Minibinder variants against D-malate degradation protein R from Serratia fonticola

The target is D-malate degradation protein R from Serratia fonticola; the sequence used may be one domain of it.

Target sequence: MRVGSLHPQLHDFQARFPEIVVRLASSDRISNLFEEGIDCAIRGGILEDSTLVARHVCDVQMGLYASVDYLRSARAIRQPEDLQHHRWVGGFGIQRGKQLTWHLQSANRSIAVVGNSSLLIEDPDVAMSACLTGAGICSGAPFAVESYVKSGLLQPVLPEWHFAPRPIHIIYPTGKHLSVRVRSFVDWSFELMKTHPLLAMTPLALAKSRN

Starting binder, 71 residues: MKTFRLGKLIAYMANDGKIVNVFTKSGKEIVLEKDEDIEEVVEGAEFDSEEDREDFLELHKEIQKYREENQ

Folding the sequences together gives this model.
Amino acid sequence: MRVGSLHPQLHDFQARFPEIVVRLASSDRISNLFEEGIDCAIRGGILEDSTLVARHVCDVQMGLYASVDYLRSARAIRQPEDLQHHRWVGGFGIQRGKQLTWHLQSANRSIAVVGNSSLLIEDPDVAMSACLTGAGICSGAPFAVESYVKSGLLQPVLPEWHFAPRPIHIIYPTGKHLSVRVRSFVDWSFELMKTHPLLAMTPLALAKSRN
Amino acid sequence: MKTFRLGKLIAYMANDGKIVNVFTKSGKEIVLEKDEDIEEVVEGAEFDSEEDREDFLELHKEIQKYREENQ
Repeated sequence: MRVGSLHPQLHDFQARFPEIVVRLASSDRISNLFEEGIDCAIRGGILEDSTLVARHVCDVQMGLYASVDYLRSARAIRQPEDLQHHRWVGGFGIQRGKQLTWHLQSANRSIAVVGNSSLLIEDPDVAMSACLTGAGICSGAPFAVESYVKSGLLQPVLPEWHFAPRPIHIIYPTGKHLSVRVRSFVDWSFELMKTHPLLAMTPLALAKSRN
Repeated sequence: MKTFRLGKLIAYMANDGKIVNVFTKSGKEIVLEKDEDIEEVVEGAEFDSEEDREDFLELHKEIQKYREENQ
């Protein structure tokens, strides 16, 4: 996931404060990052660590996507129940053995769809690459797939349907020694991200934007 | 969407009340489908602590009461 996609003005901030180190963490072991000289991290899904503060920024509505090539040769998808007949890419969902369950909701309905985990890929970037090459249907955040949808590489699948929200947090060490500059970056990042249109975008809004 | 909170747990209920996604602070996800067998759900779930497990059971009671009142 590109840093600019999650924090749209991060490049500008780093130009002004080059001594501040920011990382978008993909690891479950956040505490080790701060021993490596990282001042703060931005992360979806949060692990509790008593030495770290997590400030909730927003909730992201995850949607469904597939490449044009996959959809051209696949069975039609008109309702969420149809998804059981398709290949699912990635590890998103509730797994029991080889079965994966997607719990989807729309404005009026919710449904559990059971499918086969044909490609269990824990790395979201690898899962996205597989989706782009036509391996099947993947989950994705609108901000992460927006460029692929606008370029036509990916198409929204059932855009009125989505998963439960996923929280995004800013994570940093707490203590009486937190520098003023790190605190300022965290406060600034929080306000910027909380109101940013790309982070607020829903799968349905992205599908309608067609830009 | 209706949100429930108890202790360190956050739960999101779909508008039709059928599916509820419960998240622990560490990001573990426990899903309640309508008419769930709560003993099977708890047996198959991962919790951050025994306190969270106890909170989950109490939260489930609150969720079920809401479902009954809003059908």

None of the binders on this page has been made or tested in a lab; the structures and the effects on binding are all computed.

The first variant carries p.Ile19Asn. Ile19 sits in the binder's third strand, where its side chain lies against the target's His103, Ser110, Ile111 and Ala112. The mutation puts a polar amide in place of a branched hydrocarbon of similar size. It is predicted to be strongly deleterious, and the best design so far is still the starting one, with Ile19. The model no longer settles on a clear binding arrangement, so there are no new contacts to read. A likely reason is that Asn gives up nonpolar surface facing Ile111 and Ala112 without a polar partner to make up for it.

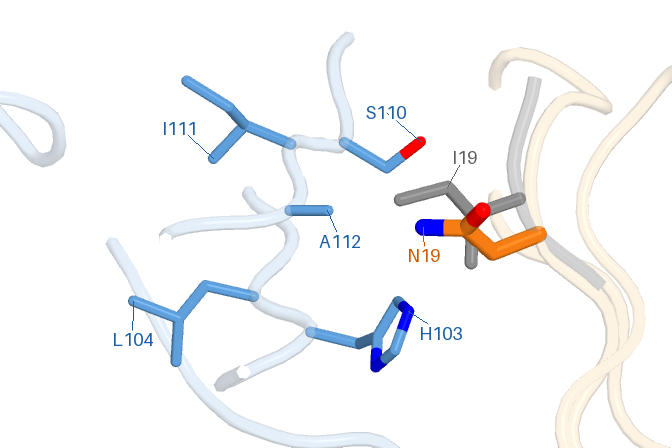
Close-up of p.Ile19Asn, with the old side chain in gray, the new one in orange and the target's His103, Leu104, Ser110, Ile111 and Ala112 in blue. In every panel, a dashed line is a polar contact in that particular model; a bond that most other predictions lack is treated as absent in the text.

Next comes p.Asp16Glu, in the loop leading into the third strand. Asp16 lies against the target's Arg109 and Ser110, and its side chain hydrogen-bonds to both the backbone and the side chain of Ser110. Glu keeps the negative charge but is one carbon longer. Predicted affinity is far lower, so Asp16 stays. The variant has no reliable modelled interface. Since the charge is the same, the extra length is the probable problem: the acid group may no longer sit where Ser110 can be reached.

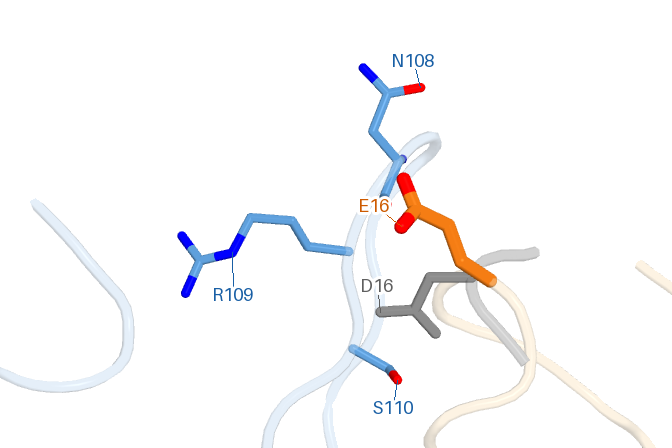
Close-up of p.Asp16Glu, the variant laid onto the earlier design's pose, with the target's Asn108, Arg109 and Ser110 drawn.

In the third strand, p.Asn21Met replaces a residue that rests against the target's Ala164. Asn is compact and polar; Met is longer, flexible and nonpolar. The variant comes out far behind in the prediction, and the best design so far keeps Asn21. Again the model gives no dependable placement for the new side chain. Met's greater length may be hard to accommodate here, though the loss of the polar amide could matter as much, and the contacts cannot separate the two.

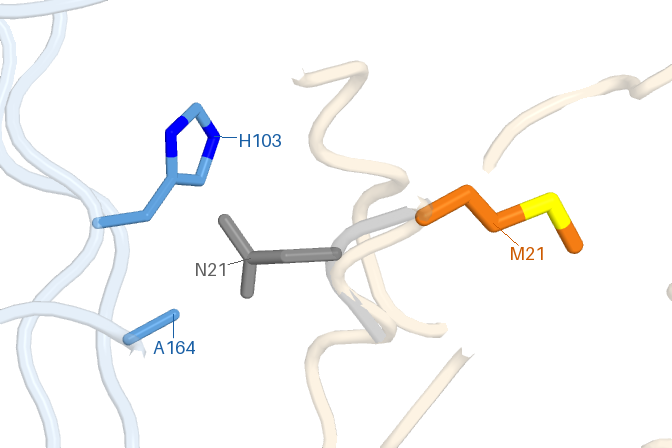
Close-up of p.Asn21Met, the variant laid onto the earlier design's pose, with the target's His103 and Ala164 drawn.

The next variant returns to position 19 with p.Ile19Trp. The Ile it replaces touches His103, Ser110, Ile111 and Ala112 on the target, and Trp offers a much larger, aromatic surface. Predicted binding is improved, and this variant becomes the best design so far. Trp19 keeps all four of those contacts and adds Leu104. Elsewhere, the binder's Tyr12 now meets the target's Asp59, and Asn15 hydrogen-bonds to Gln105 through both its backbone and its side chain, while Ala14 loses its contact with Gln105 and Glu33 no longer lies against His103. The wider nonpolar surface of Trp is the likeliest source of the gain.

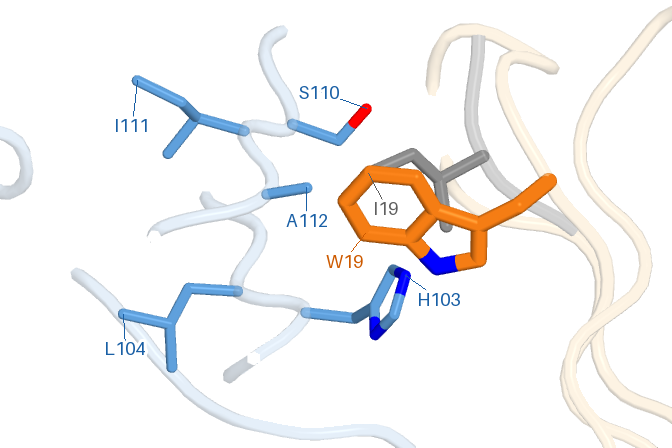
Close-up of p.Ile19Trp, with the target's His103, Leu104, Ser110, Ile111 and Ala112 drawn.

With Trp19 in place, p.Asn15Pro changes the loop between the second and third strands. Asn15 is well connected: its backbone and side chain both hydrogen-bond to the target's Gln105, its side chain also bonds to the backbone of Ser106 and Ala107, and it lies against Ala107. Pro can make none of those side-chain hydrogen bonds. Even so, the mutation is predicted to be beneficial, and it is carried forward. Pro15 rests against Gln105, Ala107 and Asn108, with no hydrogen bonds of its own. The contacts alone do not explain the gain; one possibility is that proline's rigid ring helps hold the loop in a shape suited to binding.

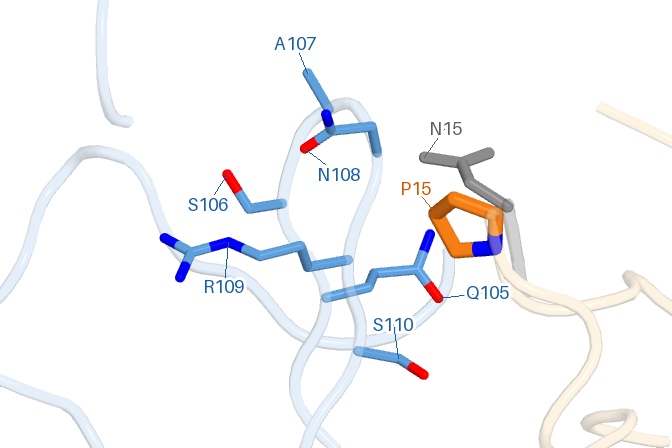
Close-up of p.Asn15Pro, with the target's Gln105, Ser106, Ala107, Asn108, Arg109 and Ser110 drawn.

One position earlier in the same loop, p.Ala14Glu swaps a very small side chain for a long, charged one. Ala14 makes only slight contact with the target's Gln105 and Ser110. The result is a large predicted loss, and Ala14 is retained. No trustworthy interface is modelled for the variant. Light contact does not mean there is room to spare: Glu's bulk, its charge or both probably disturb the close approach of this loop.

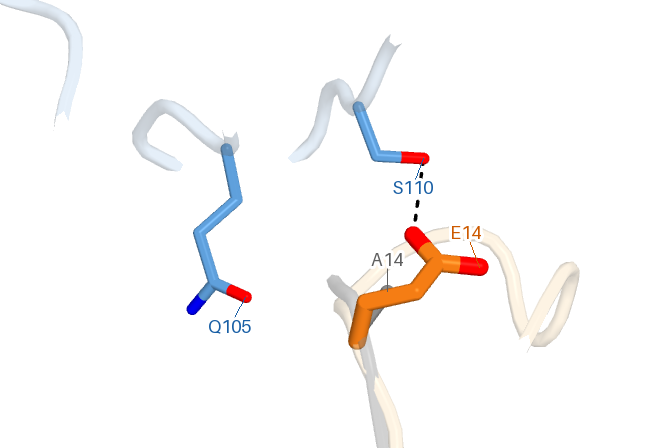
Close-up of p.Ala14Glu, with the target's Gln105 and Ser110 drawn.

The variant with p.Trp19Phe asks whether a smaller aromatic ring will do in the third strand. In the best design so far, Trp19 lies against the target's His103, Ser110, Ile111 and Ala112. Predicted affinity is lower with Phe, so Trp19 stays. Phe19 touches the same four residues, but the neighboring Lys18 loses its side-chain hydrogen bond to the backbone of Ser110. Phe is aromatic too, which suggests that the size of the Trp surface matters as well as its ring character.

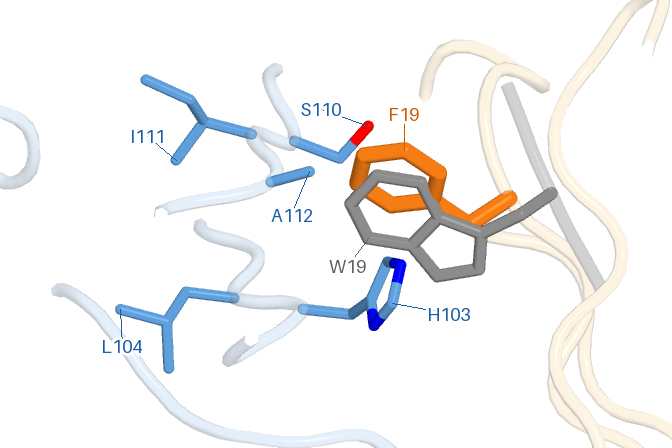
Close-up of p.Trp19Phe, with the target's His103, Leu104, Ser110, Ile111 and Ala112 drawn.

At position 15, p.Pro15Thr brings back a side chain that can hydrogen-bond. The Pro it replaces rests on the target's Gln105, Ala107 and Asn108. The variant comes out behind in the prediction, and Pro15 is kept. Thr15 does form the bonds its chemistry allows: its backbone and side chain both bond to Gln105, and its side chain reaches the backbone of Ser106, while contact with Ala107 and Asn108 remains. As with Asn at this position, more hydrogen bonds do not bring stronger predicted binding, which fits the idea that proline's stiffness is what helps.

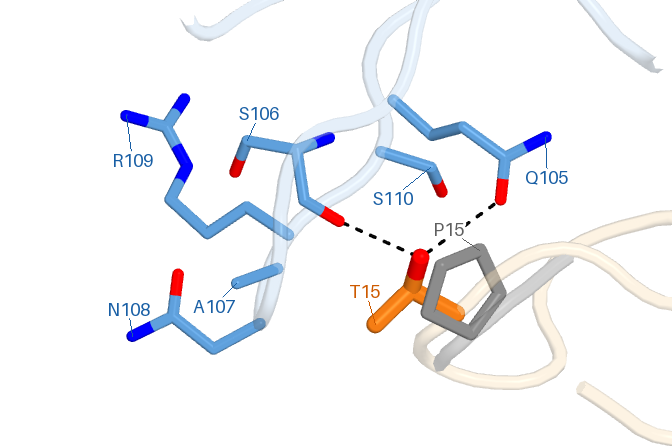
Close-up of p.Pro15Thr, with the target's Gln105, Ser106, Ala107, Asn108, Arg109 and Ser110 drawn.

Further along the third strand, p.Phe23Lys trades an aromatic ring for a flexible, positively charged chain. Phe23 covers the target's Ala164, Arg166 and Pro167. The mutation is predicted to be severely deleterious, and the best design so far keeps Phe23. Lys23 is left with a side-chain hydrogen bond to the backbone of Pro165, and the binder's Glu29 loses its salt bridge with Arg166. Placing a positive charge near Arg166, where an aromatic surface had been, is a plausible cause.

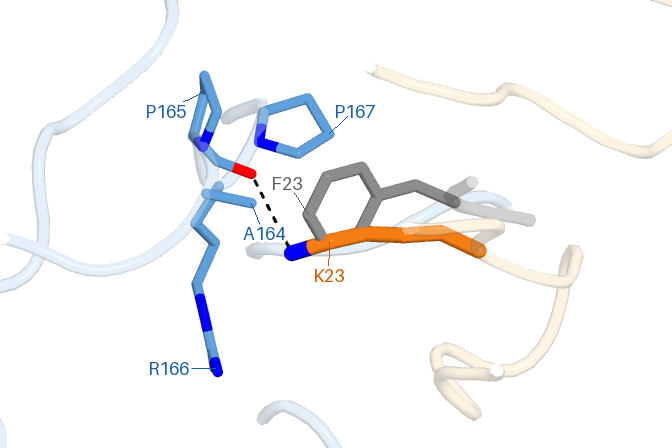
Close-up of p.Phe23Lys, with the target's Ala164, Pro165, Arg166 and Pro167 drawn.

The mutation p.Trp19Glu puts a negative charge where the large ring of Trp19 meets the target's His103, Ser110, Ile111 and Ala112. Predicted binding is greatly reduced, and Trp19 remains. The model finds no convincing pose. Like Asn before it, Glu is a poor match for the nonpolar surface of Ile111 and Ala112, and burying its charge there would probably be costly.

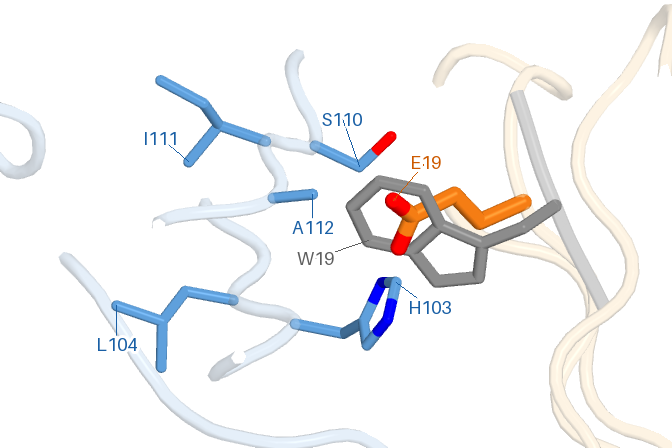
Close-up of p.Trp19Glu, with the target's His103, Leu104, Ser110, Ile111 and Ala112 drawn.

In the fourth strand, p.Val31Ser exchanges a nonpolar side chain for a smaller, polar one. Val31 lies against the target's Ile94 and His103. A large predicted loss follows, and Val31 is kept. The contacts of Ser31 cannot be read with any confidence. The simplest inference is that Ser offers too little nonpolar surface to cover Ile94.

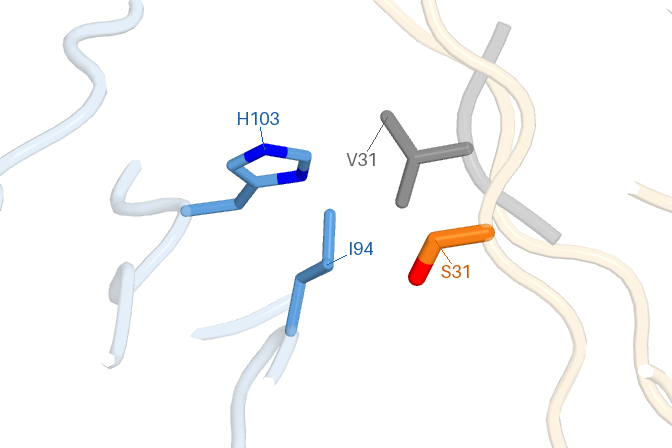
Close-up of p.Val31Ser, with the target's Ile94 and His103 drawn.

A second mutation at position 16, p.Asp16Leu, removes the charge altogether. Asp16 still touches Arg109 and Ser110 and hydrogen-bonds to the backbone and side chain of Ser110. Predicted affinity is lower, and Asp16 stays in the best design so far. Leu16 only grazes the target's Asn108. Nearby residues shift: Pro15 now meets Arg109 and bonds through its backbone to Ser110, and Lys18 lies against Ser110. These do not make up for the change, probably because Leu can neither hydrogen-bond to Ser110 nor offer a negative charge near Arg109.

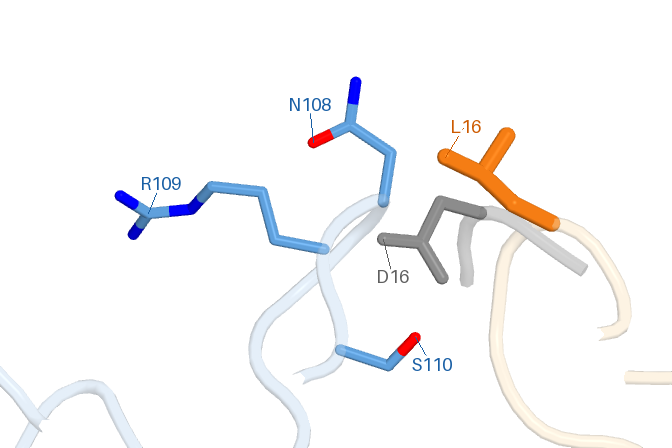
Close-up of p.Asp16Leu, with the target's Asn108, Arg109 and Ser110 drawn.

The loop between the third and fourth strands is the site of p.Lys25Gln. Lys25 lies against the target's Ala54, and Gln is shorter and uncharged but still polar. Predicted binding is improved, and the variant becomes the best design so far. Gln25 keeps the contact with Ala54, and the backbone of the binder's Gly27 gains a hydrogen bond to Arg166. That bond may contribute, but the contacts at position 25 itself hardly change and do not account for the gain.

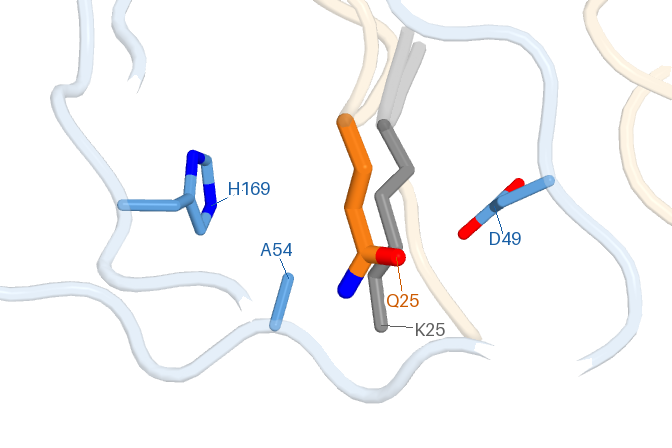
Close-up of p.Lys25Gln, with the target's Asp49, Ala54 and His169 drawn.

With Pro15 and Gln25 now present, p.Trp19Ile puts the original residue back at position 19. Trp19 is in contact with the target's His103, Ser110, Ile111 and Ala112. The variant shows a predicted loss, so Trp19 stays. Ile19 keeps His103, Ser110 and Ile111 but not Ala112. Ala14 regains Gln105 and Glu33 regains its packing against His103, while hydrogen bonds from Lys18 to Ser110, Gly27 to Arg166 and Val31 to Arg96 disappear. The smaller side chain probably covers this patch less fully.

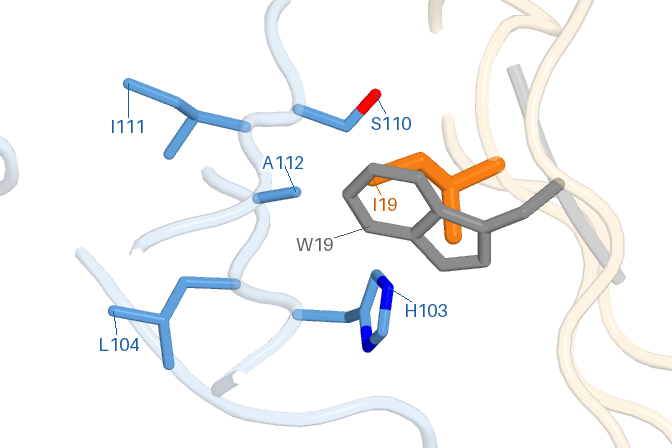
Close-up of p.Trp19Ile, with the target's His103, Leu104, Ser110, Ile111 and Ala112 drawn.

Beyond the fourth strand, p.Glu36Asp shortens an acidic side chain that forms a salt bridge with the target's Arg96. Predicted affinity is essentially unchanged, and the best design so far keeps Glu36. Asp36 makes the same salt bridge, which suggests that the negative charge matters more here than the exact length.

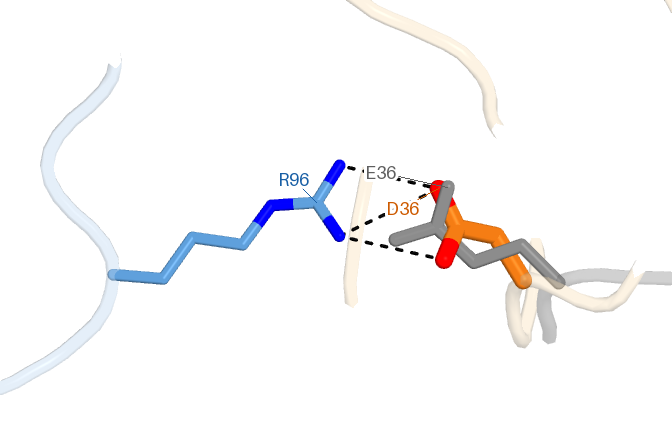
Close-up of p.Glu36Asp, with the target's Arg96 drawn.

The overall best is therefore the variant combining p.Ile19Trp, p.Asn15Pro and p.Lys25Gln. Its predicted affinity is far higher than that of the starting design, and its modelled interface is confident.

Final binder: MKTFRLGKLIAYMAPDGKWVNVFTQSGKEIVLEKDEDIEEVVEGAEFDSEEDREDFLELHKEIQKYREENQ

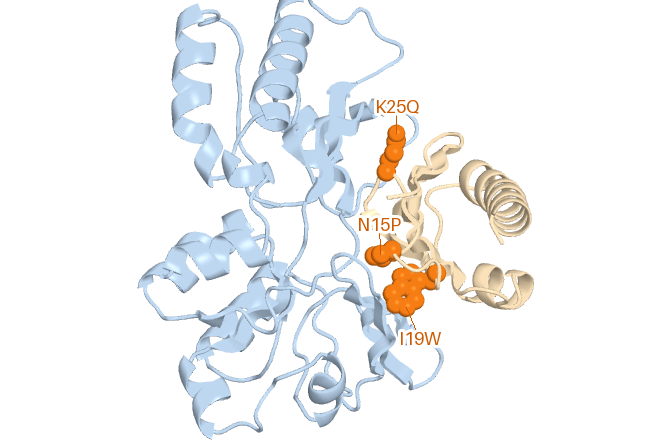
The whole final complex, with the target in pale blue, the binder in pale orange and the side chains that differ from the start shown as orange spheres.

What this target wants, as far as the predictions go, is a broad nonpolar surface framed by well-placed polar groups. Position 19 faces His103, Ser110, Ile111 and Ala112, and the predictions favor a large aromatic there: Trp is ahead of both Phe and Ile, while Asn and Glu fare very badly. Position 23 should stay aromatic over Ala164, Arg166 and Pro167 rather than carry a positive charge, and position 31 should stay nonpolar against Ile94.

Around this surface, position 16 needs the short acid Asp beside Arg109 and Ser110; neither the longer Glu nor the uncharged Leu replaces it. Position 36 needs a negative charge for Arg96, and Asp or Glu will serve. Position 15 favors Pro over Asn and Thr, even though both of those make more hydrogen bonds. Gln is preferred to Lys at position 25, for reasons the contacts leave open. Positions 14 and 21 call for caution: Glu in place of Ala14 and Met in place of Asn21 are both strongly disfavored, so small or compact residues look safer there. Above all, the predictions warn against putting polar or charged side chains on the nonpolar patch, and against judging a mutation by its number of hydrogen bonds.